# Design review: a helical minibinder against the colanic acid/biofilm transcriptional regulator from Ferrimicrobium

Target, the colanic acid/biofilm transcriptional regulator (possibly one domain of it): MVKSNTVPLSHSAYVSIRSAIVSLAIEPGSFLLDRDIADLVGASRTPVREALARLEVEGWLESVPRKGYRVRLIDFGELPEVSEMIASLEAAAATRLAKTPNAVVFSMLRELNEQMVAGVEHENPDEFILLDDRFHRVLLGEAAHYPLSGGVYALLVDQLHRARLMMPPTVAEQDHHVNEHRLLILSMELGDSQAASLLSRSHRMRIVERLSRLMVQGHEADESAPAGQLIVPRPKSRMSLRRLRETRQEP

Starting binder, a 67-residue minibinder: MTPEERARADFDKLLDMLRSGEIKSMNEFFDAVEEGVESNSFETFAFLIEFVADLDPDDFEDLLRRR

Backbone model:
Amino acid sequence: MVKSNTVPLSHSAYVSIRSAIVSLAIEPGSFLLDRDIADLVGASRTPVREALARLEVEGWLESVPRKGYRVRLIDFGELPEVSEMIASLEAAAATRLAKTPNAVVFSMLRELNEQMVAGVEHENPDEFILLDDRFHRVLLGEAAHYPLSGGVYALLVDQLHRARLMMPPTVAEQDHHVNEHRLLILSMELGDSQAASLLSRSHRMRIVERLSRLMVQGHEADESAPAGQLIVPRPKSRMSLRRLRETRQEP
Amino acid sequence: MTPEERARADFDKLLDMLRSGEIKSMNEFFDAVEEGVESNSFETFAFLIEFVADLDPDDFEDLLRRR
Repeated sequence: MVKSNTVPLSHSAYVSIRSAIVSLAIEPGSFLLDRDIADLVGASRTPVREALARLEVEGWLESVPRKGYRVRLIDFGELPEVSEMIASLEAAAATRLAKTPNAVVFSMLRELNEQMVAGVEHENPDEFILLDDRFHRVLLGEAAHYPLSGGVYALLVDQLHRARLMMPPTVAEQDHHVNEHRLLILSMELGDSQAASLLSRSHRMRIVERLSRLMVQGHEADESAPAGQLIVPRPKSRMSLRRLRETRQEP
Repeated sequence: MTPEERARADFDKLLDMLRSGEIKSMNEFFDAVEEGVESNSFETFAFLIEFVADLDPDDFEDLLRRR
């Protein structure tokens, strides 16, 4: 029983704010003041300030002199590097599963992929991206559960996740993605570690290649947008901050 | 034929089936790739996967639209 184990307030604030940034509930370019966040989450300014400082170190926020913290815009120049790190970790995991097949893992991957197929039929790209993150976490296996390796992996995936939500996949892209999952699982079941590694890597890198292509197209269409920054209008409101408060109040 | 040459021939045949309408969807294309596993050597399948991995969603939309 973990009733005596309490989570520090700075960690709780950190998780809540990070989740809101990743989900786009707090928009890129927004300014965050410790007092406003503290009021919203019902915490003092000290743990909130600590959470904001951590978010800056992790690349979610940037300090602006005399103005506080600003949520960083998505750096599409950096995403290929982030994706390469993710792809390398996942390719290693796919190789391990090909060399030591695990029917329970393959069943879990197939179940997640079937849920993703159902989401394509319902045209819900946000849910598709969430299920895909779960698929890849299951693929990563034991490493996803350790604080260091799981934490580093989750941070990398969350950076990519925000970009994917900004430019969600089309139905055709979702169909292709789930079919690549089918071949990945098959290659691992057959013990083909080279195919599993290759397919896992190309599958992950396709996401960032698509995002980079859309970034170029969006920049050419909107001359007012800075290079490396793609702003896709999505309905956003102050309800984003309300959603953060509601998430904190529901244990 | 080398495994790579066999994989190329198999891949080209699957593309022709997609162009002709014999394969009607992306799902059927991938079904056919999976069925080929039983008839191909391990090395041939690895090359086939490399060729299939080069297709992106736009390639499939183009192939399916032109039927």

The site lies mostly on target helices. Its center is greasy: Leu183, Leu186, Leu190, Leu198 and Leu199, with Ala195 among them. Polar and charged residues surround it, including Glu173, Asp175, His176, Asn179, Arg182 and Arg206, while Asp192 sits in a loop.

The starting binder meets this surface with three helices. On helix 2, Phe30, Val33 and Val37 cover target leucines, while Asp31 and Glu34 form salt bridges with target Arg182. Helix 3 adds Phe42, Ile49 and Glu50, and helix 4 brings Pro57, Phe60 and Glu61 toward target Ala172, Glu173 and His176.

Every structure and outcome below is a model's computed opinion of the interface; none was measured at the bench. Each step is compared with the parent, the best design so far.

## 1. F60L

The parent is the starting binder. This mutation swaps an aromatic side chain for a smaller aliphatic one on binder helix 4, where Phe60 rests against target His176.

The result is a large predicted loss, so the parent stays. Leu60 only grazes His176, and the backbone hydrogen bond from binder Leu55 to that same histidine disappears. Binder Phe30 now reaches His176, but binder Asp58 comes near target Glu173, a like charge. Leucine probably cannot replace the flat aromatic surface that phenylalanine offers to histidine.

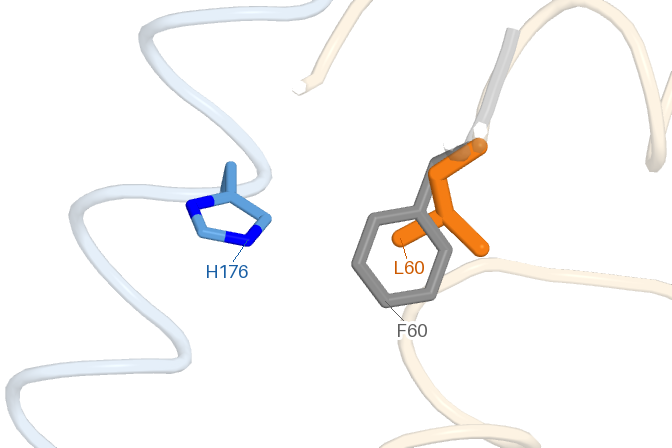
Close-up of F60L, with the old side chain in gray, the new one in orange and target His176 in blue. Throughout, dashed lines are the polar contacts of just the one model drawn; some don't hold up in repeat predictions, and the text doesn't count them.

## 2. N27T/E34L

Both mutations are on binder helix 2. Asn27 hydrogen-bonds to target Asn179; Glu34 forms a salt bridge with target Arg182 and lies against Leu186.

The pair comes out behind the starting binder in the prediction, and neither mutation is carried forward. The binder also adopts a different pose. Thr27 now hydrogen-bonds to target Asp192 through both backbone and side chain, touches Gln194, and bonds to the backbone of Ala195. Leu34 sits against target Leu198. A likely factor is that leucine has no charge with which to answer Arg182, though the shifted pose and the paired mutation prevent a clean assignment.

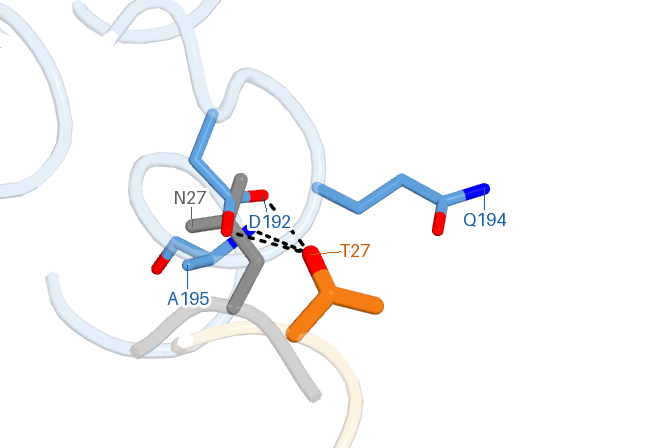
Close-up of N27T, with the old binder laid onto the new pose and target Asp192, Gln194 and Ala195 shown.

## 3. A46M/I49L/P57A

Two mutations fall on binder helix 3 and one on helix 4. Ala46 makes slight contact with target Asp192, Ile49 fits against Leu183 and Leu199, and Pro57 covers Glu173 and His176.

The triple mutant is predicted to be strongly deleterious, leaving the starting binder as parent. The model does not settle on a reliable placement, so no new contacts can be read for Met46, Leu49 or Ala57. The contacts cannot explain the loss or divide it among the three.

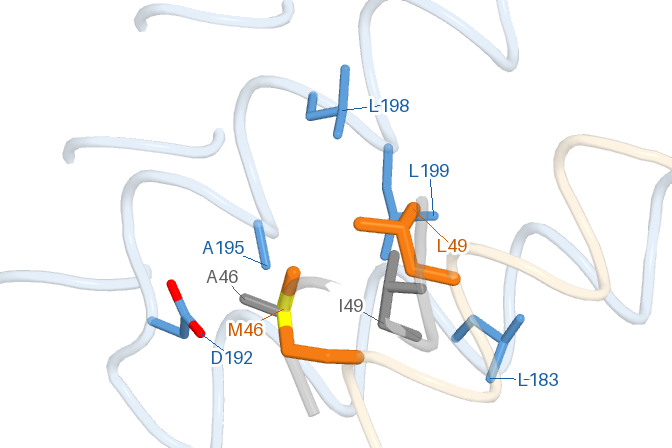
Close-up of I49L and A46M near target Leu183, Asp192, Ala195, Leu198 and Leu199.

## 4. V37G/P57A

P57A appears again, this time with V37G on binder helix 2. Val37 lies against target Leu186 and Leu190; Pro57 still covers Glu173 and His176.

Against the starting binder, this is another large predicted loss, and neither mutation is kept. Again the modelled placement is too uncertain to supply contacts. Glycine has no side chain to cover the two leucines, which may contribute, but P57A is not separated from it here.

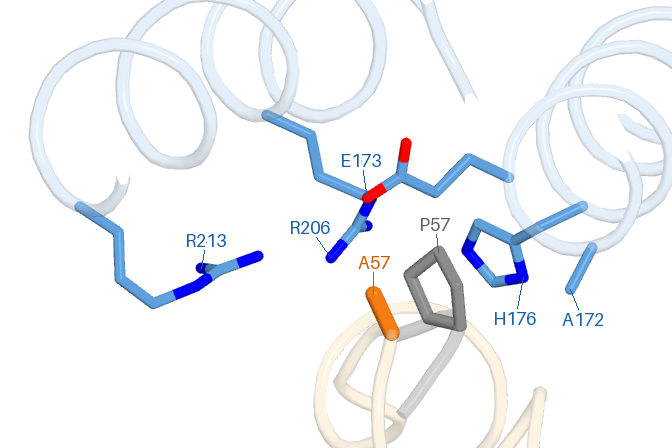
Close-up of P57A near target Ala172, Glu173, His176, Arg206 and Arg213.

## 5. M26Q/E38R/P57A

The starting binder is still the parent. On helix 2, Met26 rests against target Asp175 and His176, while Glu38 has no steady target contact. On helix 4, Pro57 touches Glu173 and His176.

This combination comes out ahead in the prediction and becomes the new parent, with all three mutations carried forward. Gln26 keeps its contacts with Asp175 and His176 and adds side-chain hydrogen bonds to the backbone of His176 and to Asn179. Ala57 touches target Ala172 and Glu173. Arg38 lies near target Arg110, a like charge that offers no obvious benefit. Glutamine's polarity plausibly helps at this mixed edge, but the gain belongs to the set. It also shows that P57A can be tolerated in the right company.

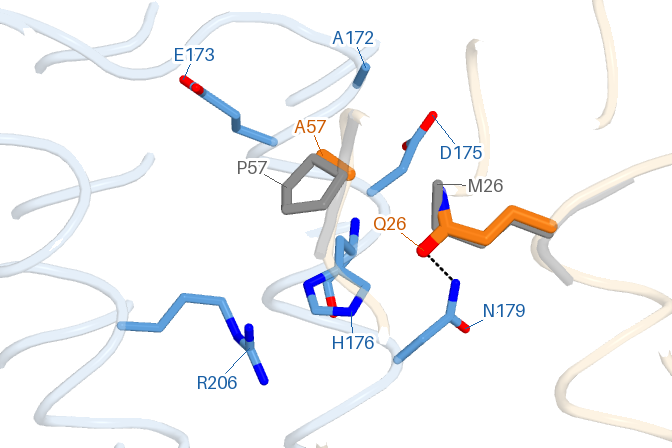
Close-up of M26Q and P57A near target Ala172, Glu173, Asp175, His176, Asn179 and Arg206.

## 6. N27R

With Gln26, Arg38 and Ala57 in place, the mutation returns to binder position 27. Asn27 hydrogen-bonds to target Asn179, and arginine brings length and positive charge.

The change is predicted to be neutral, and the parent keeps Asn27. Arg27 approaches target Arg182, where like charges should repel. Nearby, the Gln26 side chain loses its bond to Asn179 but gains one to the backbone of Ala172. These opposing changes may roughly cancel.

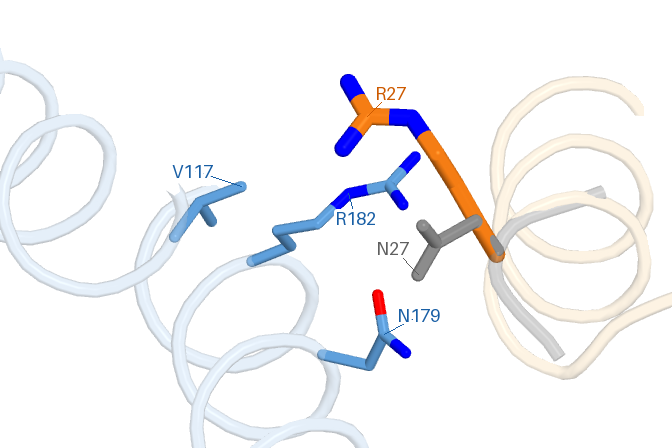
Close-up of N27R near target Val117, Asn179 and Arg182.

## 7. E34F/F42Y

Glu34, on binder helix 2, pairs with target Arg182 and also covers Leu186. Phe42, on helix 3, lies against target Asp192. The mutations put an aromatic ring at 34 and add a hydroxyl at 42.

Relative to the step 5 parent, the model predicts a large loss, and both mutations are dropped. Phe34 touches Arg182, Leu183 and Leu186, but the salt bridge is gone. Tyr42 has no steady target contact. Binder Val33 loses Leu183, while Phe45 trades Asp192 for Leu186. The missing charge pair with Arg182 is a reasonable suspect, although F42Y is not tested separately.

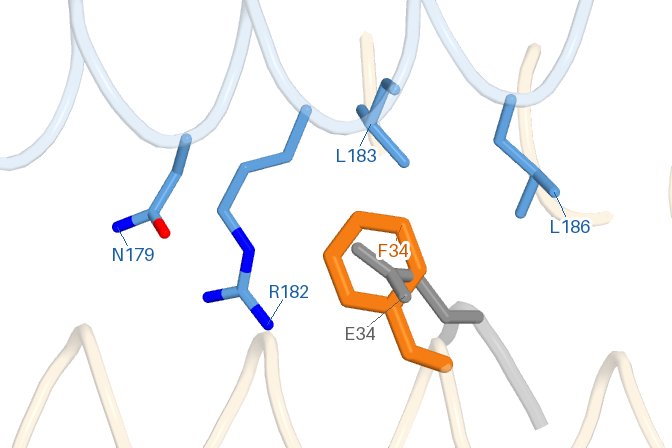
Close-up of E34F near target Asn179, Arg182, Leu183 and Leu186.

## 8. A46T

This single mutation is on binder helix 3. Ala46 makes only marginal contact with target Asp192; threonine adds a little bulk and a hydroxyl.

It brings a predicted gain over the step 5 design, and Thr46 joins the parent. The new residue hydrogen-bonds to Asp192 and sits against target Gln194. A small polar side chain appears to suit this polar patch, and here the effect belongs to one mutation.

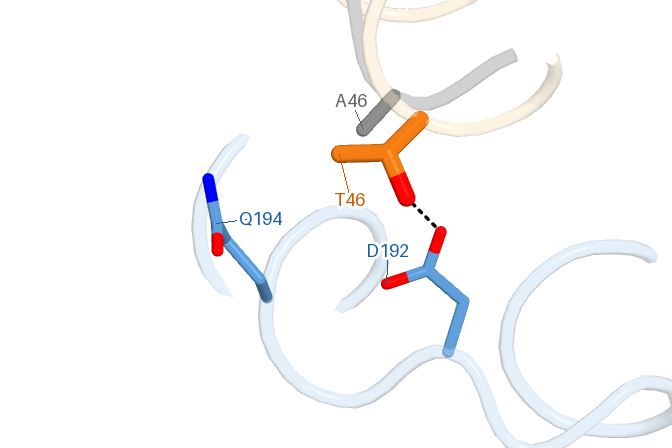
Close-up of A46T near target Asp192 and Gln194.

## 9. E61D

Glu61, on binder helix 4, lies against target Ala172. Aspartate keeps the negative charge on a shorter side chain.

The prediction barely separates the two versions, so the parent retains Glu61. Asp61 makes only light contact with Ala172, and neighboring Ala57 no longer touches target His176. The shorter reach probably accounts for the lighter contact at 61, but neither change seems to matter much overall.

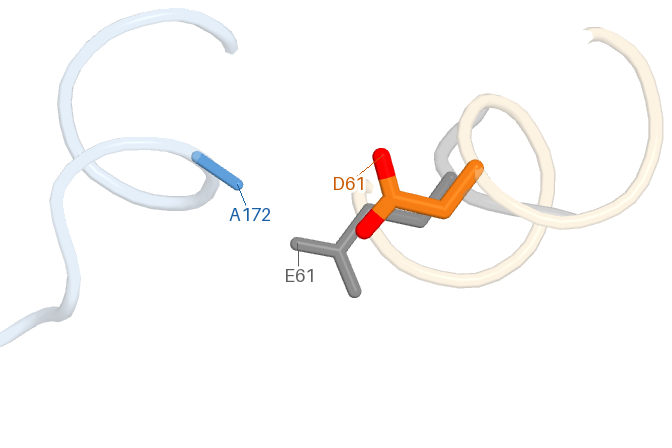
Close-up of E61D near target Ala172.

## 10. Q26Y/E34Y/R38T

Three helix 2 positions change together in the step 8 parent. Gln26 hydrogen-bonds to target Asn179 and the backbone of His176, and also rests against His176. Glu34 pairs with Arg182 and covers Leu186. Arg38 touches Leu186 while lying near the like-charged Arg110.

The triple mutant falls far behind its parent in the prediction and is not carried forward. Tyr26 covers target Ala172, Asp175 and His176 without the former hydrogen bonds. Tyr34 keeps Leu186 but not the salt bridge, and Thr38 has no steady contact. Binder Ile49 gains Leu183, and Leu55 makes a backbone hydrogen bond to Arg206. Lost polar and charged pairing may outweigh the added aromatic surface, with no single mutation to blame.

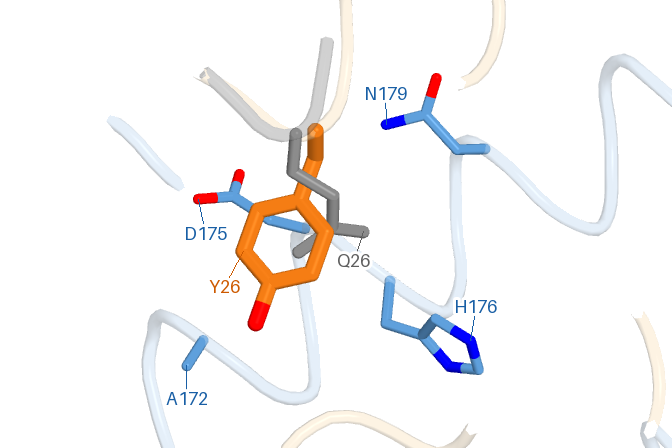
Close-up of Q26Y near target Ala172, Asp175, His176 and Asn179.

## 11. N27T/F42I

Threonine is tried again at binder position 27, now alongside F42I on helix 3. In the step 8 parent, Asn27 hydrogen-bonds to target Asn179 and Phe42 lies against Asp192.

The pair is predicted to be beneficial, so Thr27 and Ile42 enter the parent. Thr27 preserves the bond to Asn179. Ile42 has no steady target contact, while the Gln26 side chain gains a hydrogen bond to the backbone of Ala172. That extra polar contact may help, but the contacts do not show which mutation drives the gain.

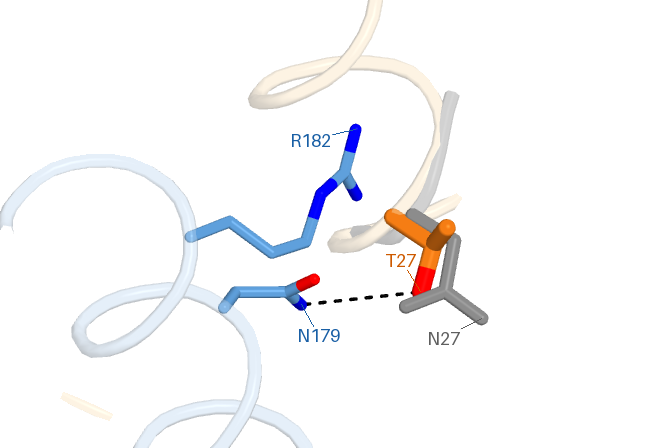
Close-up of N27T near target Asn179 and Arg182.

## 12. F30W/R38H/E61Q

The step 11 design is now the parent. Its Phe30 lies against target His176, Asn179 and Leu183. Arg38 forms a salt bridge with Glu189 while remaining near Arg110, and Glu61 touches Ala172.

Together, the mutations produce a large predicted loss and are set aside. Trp30 keeps Asn179 and Leu183 but misses His176; His38 has no steady contact; Gln61 still touches Ala172. Elsewhere, Thr27 loses its bond to Asn179, although binder Ile42 and Ile49 pick up Asp192 and Leu183. Tryptophan's larger size may fit less well at position 30, but the combination leaves that unproven.

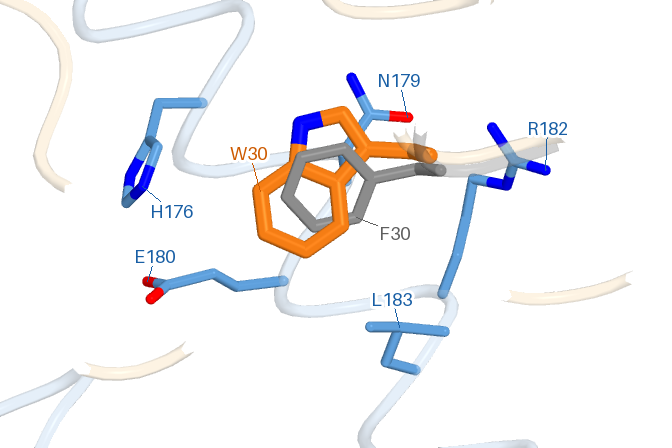
Close-up of F30W near target His176, Asn179, Glu180, Arg182 and Leu183.

## 13. I49V/A53S

Both mutations are on binder helix 3 of the step 11 parent. Ile49 lies against target Leu199, and Ala53 makes a backbone hydrogen bond to Arg206.

The prediction shows no meaningful change, and the parent keeps Ile49 and Ala53. Val49 touches Leu183, Ala195 and Leu199, and Ser53 retains the backbone bond. Thr27 loses its bond to Asn179 and Arg38 its salt bridge with Glu189, but binder Ile42 and Phe45 gain contacts. Valine is still greasy, which plausibly suits the leucine-rich surface.

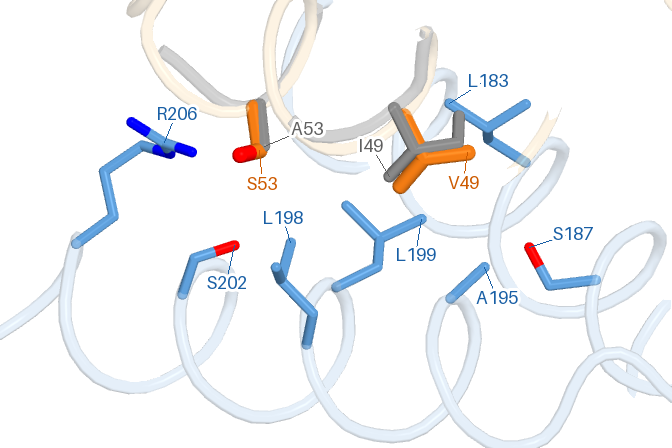
Close-up of I49V and A53S near target Leu183, Ser187, Ala195, Leu198, Leu199, Ser202 and Arg206.

## 14. V52A

Val52 is on binder helix 3 and only brushes target Leu183. Alanine is a smaller hydrophobic replacement.

Despite that modest contact, the model predicts a large loss against the step 11 parent, which remains in place. Ala52 still brushes Leu183. The Thr27 bond to Asn179 and the Arg38 salt bridge with Glu189 disappear, but both were also absent from the neutral step 13 variant. The target contacts therefore do not explain the result; weaker packing within the binder is one possibility.

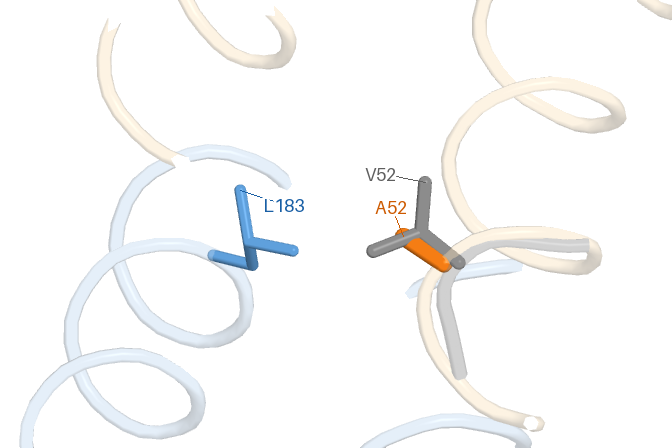
Close-up of V52A near target Leu183, with the old binder laid onto the new pose.

## 15. D31I/A53P/F60R

These mutations span three binder helices. Asp31 pairs with target Arg182, Ala53 makes a backbone hydrogen bond to Arg206, and Phe60 rests against His176.

The combination is predicted to be strongly deleterious, and the step 11 parent stands. With no dependable modelled placement, the new contacts cannot be read. Proline often disrupts a helix, which could contribute at 53, but the three effects remain entangled.

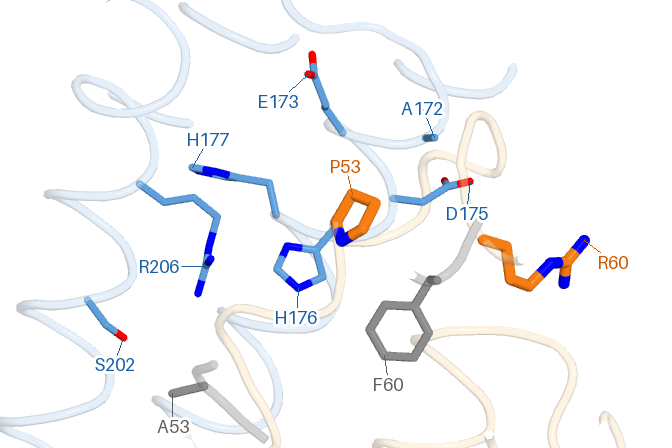
Close-up of A53P and F60R, laid onto the earlier design's pose, near target Ala172, Glu173, Asp175, His176, His177, Ser202 and Arg206.

## The resulting design

The best design is the step 11 parent, carrying M26Q/N27T/E38R/F42I/A46T/P57A. It is predicted to be far ahead of the starting binder, with a confidently modelled interface.

Final binder: MTPEERARADFDKLLDMLRSGEIKSQTEFFDAVEEGVRSNSIETFTFLIEFVADLDADDFEDLLRRR

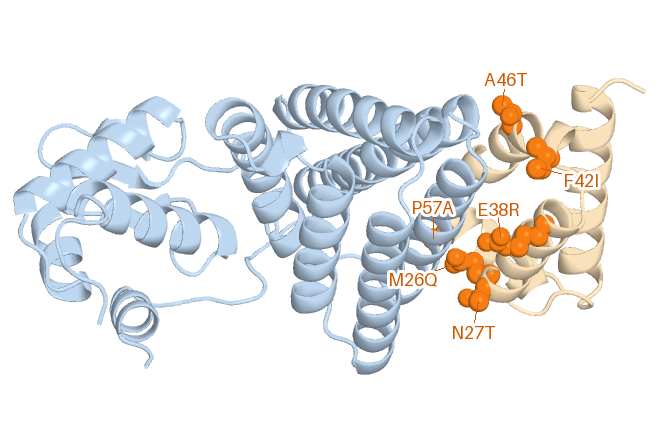
The whole final complex, with the target in pale blue, the binder in pale orange and side chains that differ from the start as orange spheres.

## What this target wants from a binder

The predictions favor a greasy core with carefully placed polar and charged partners. Binder positions 30, 33, 37, 45 and 49 cover the target's leucine-rich surface. Keep them hydrophobic: valine is tolerated at 49 alongside A53S, while glycine at 37 and tryptophan at 30 appear only in losing combinations.

Keep acids at 31 and 34 to face target Arg182. Leucine, phenylalanine and tyrosine at 34 all accompany predicted losses, as does isoleucine at 31, though always with other mutations. At 60, keep phenylalanine against His176; the leucine result is the clearest warning because it stands alone.

Along the polar edge, glutamine suits 26 and threonine suits 46, the latter supported by a single mutation. Position 27 is more forgiving: arginine is neutral, and threonine's outcome depends on its context. Arginine at 38 can pair with Glu189, but losing that pair is not always costly. Alanine at 57 works within the best design, and 61 accepts either glutamate or aspartate.

Finally, do not judge a residue by target contact alone. Keep valine at 52 even though it hardly meets the target, and treat proline at 53 with caution.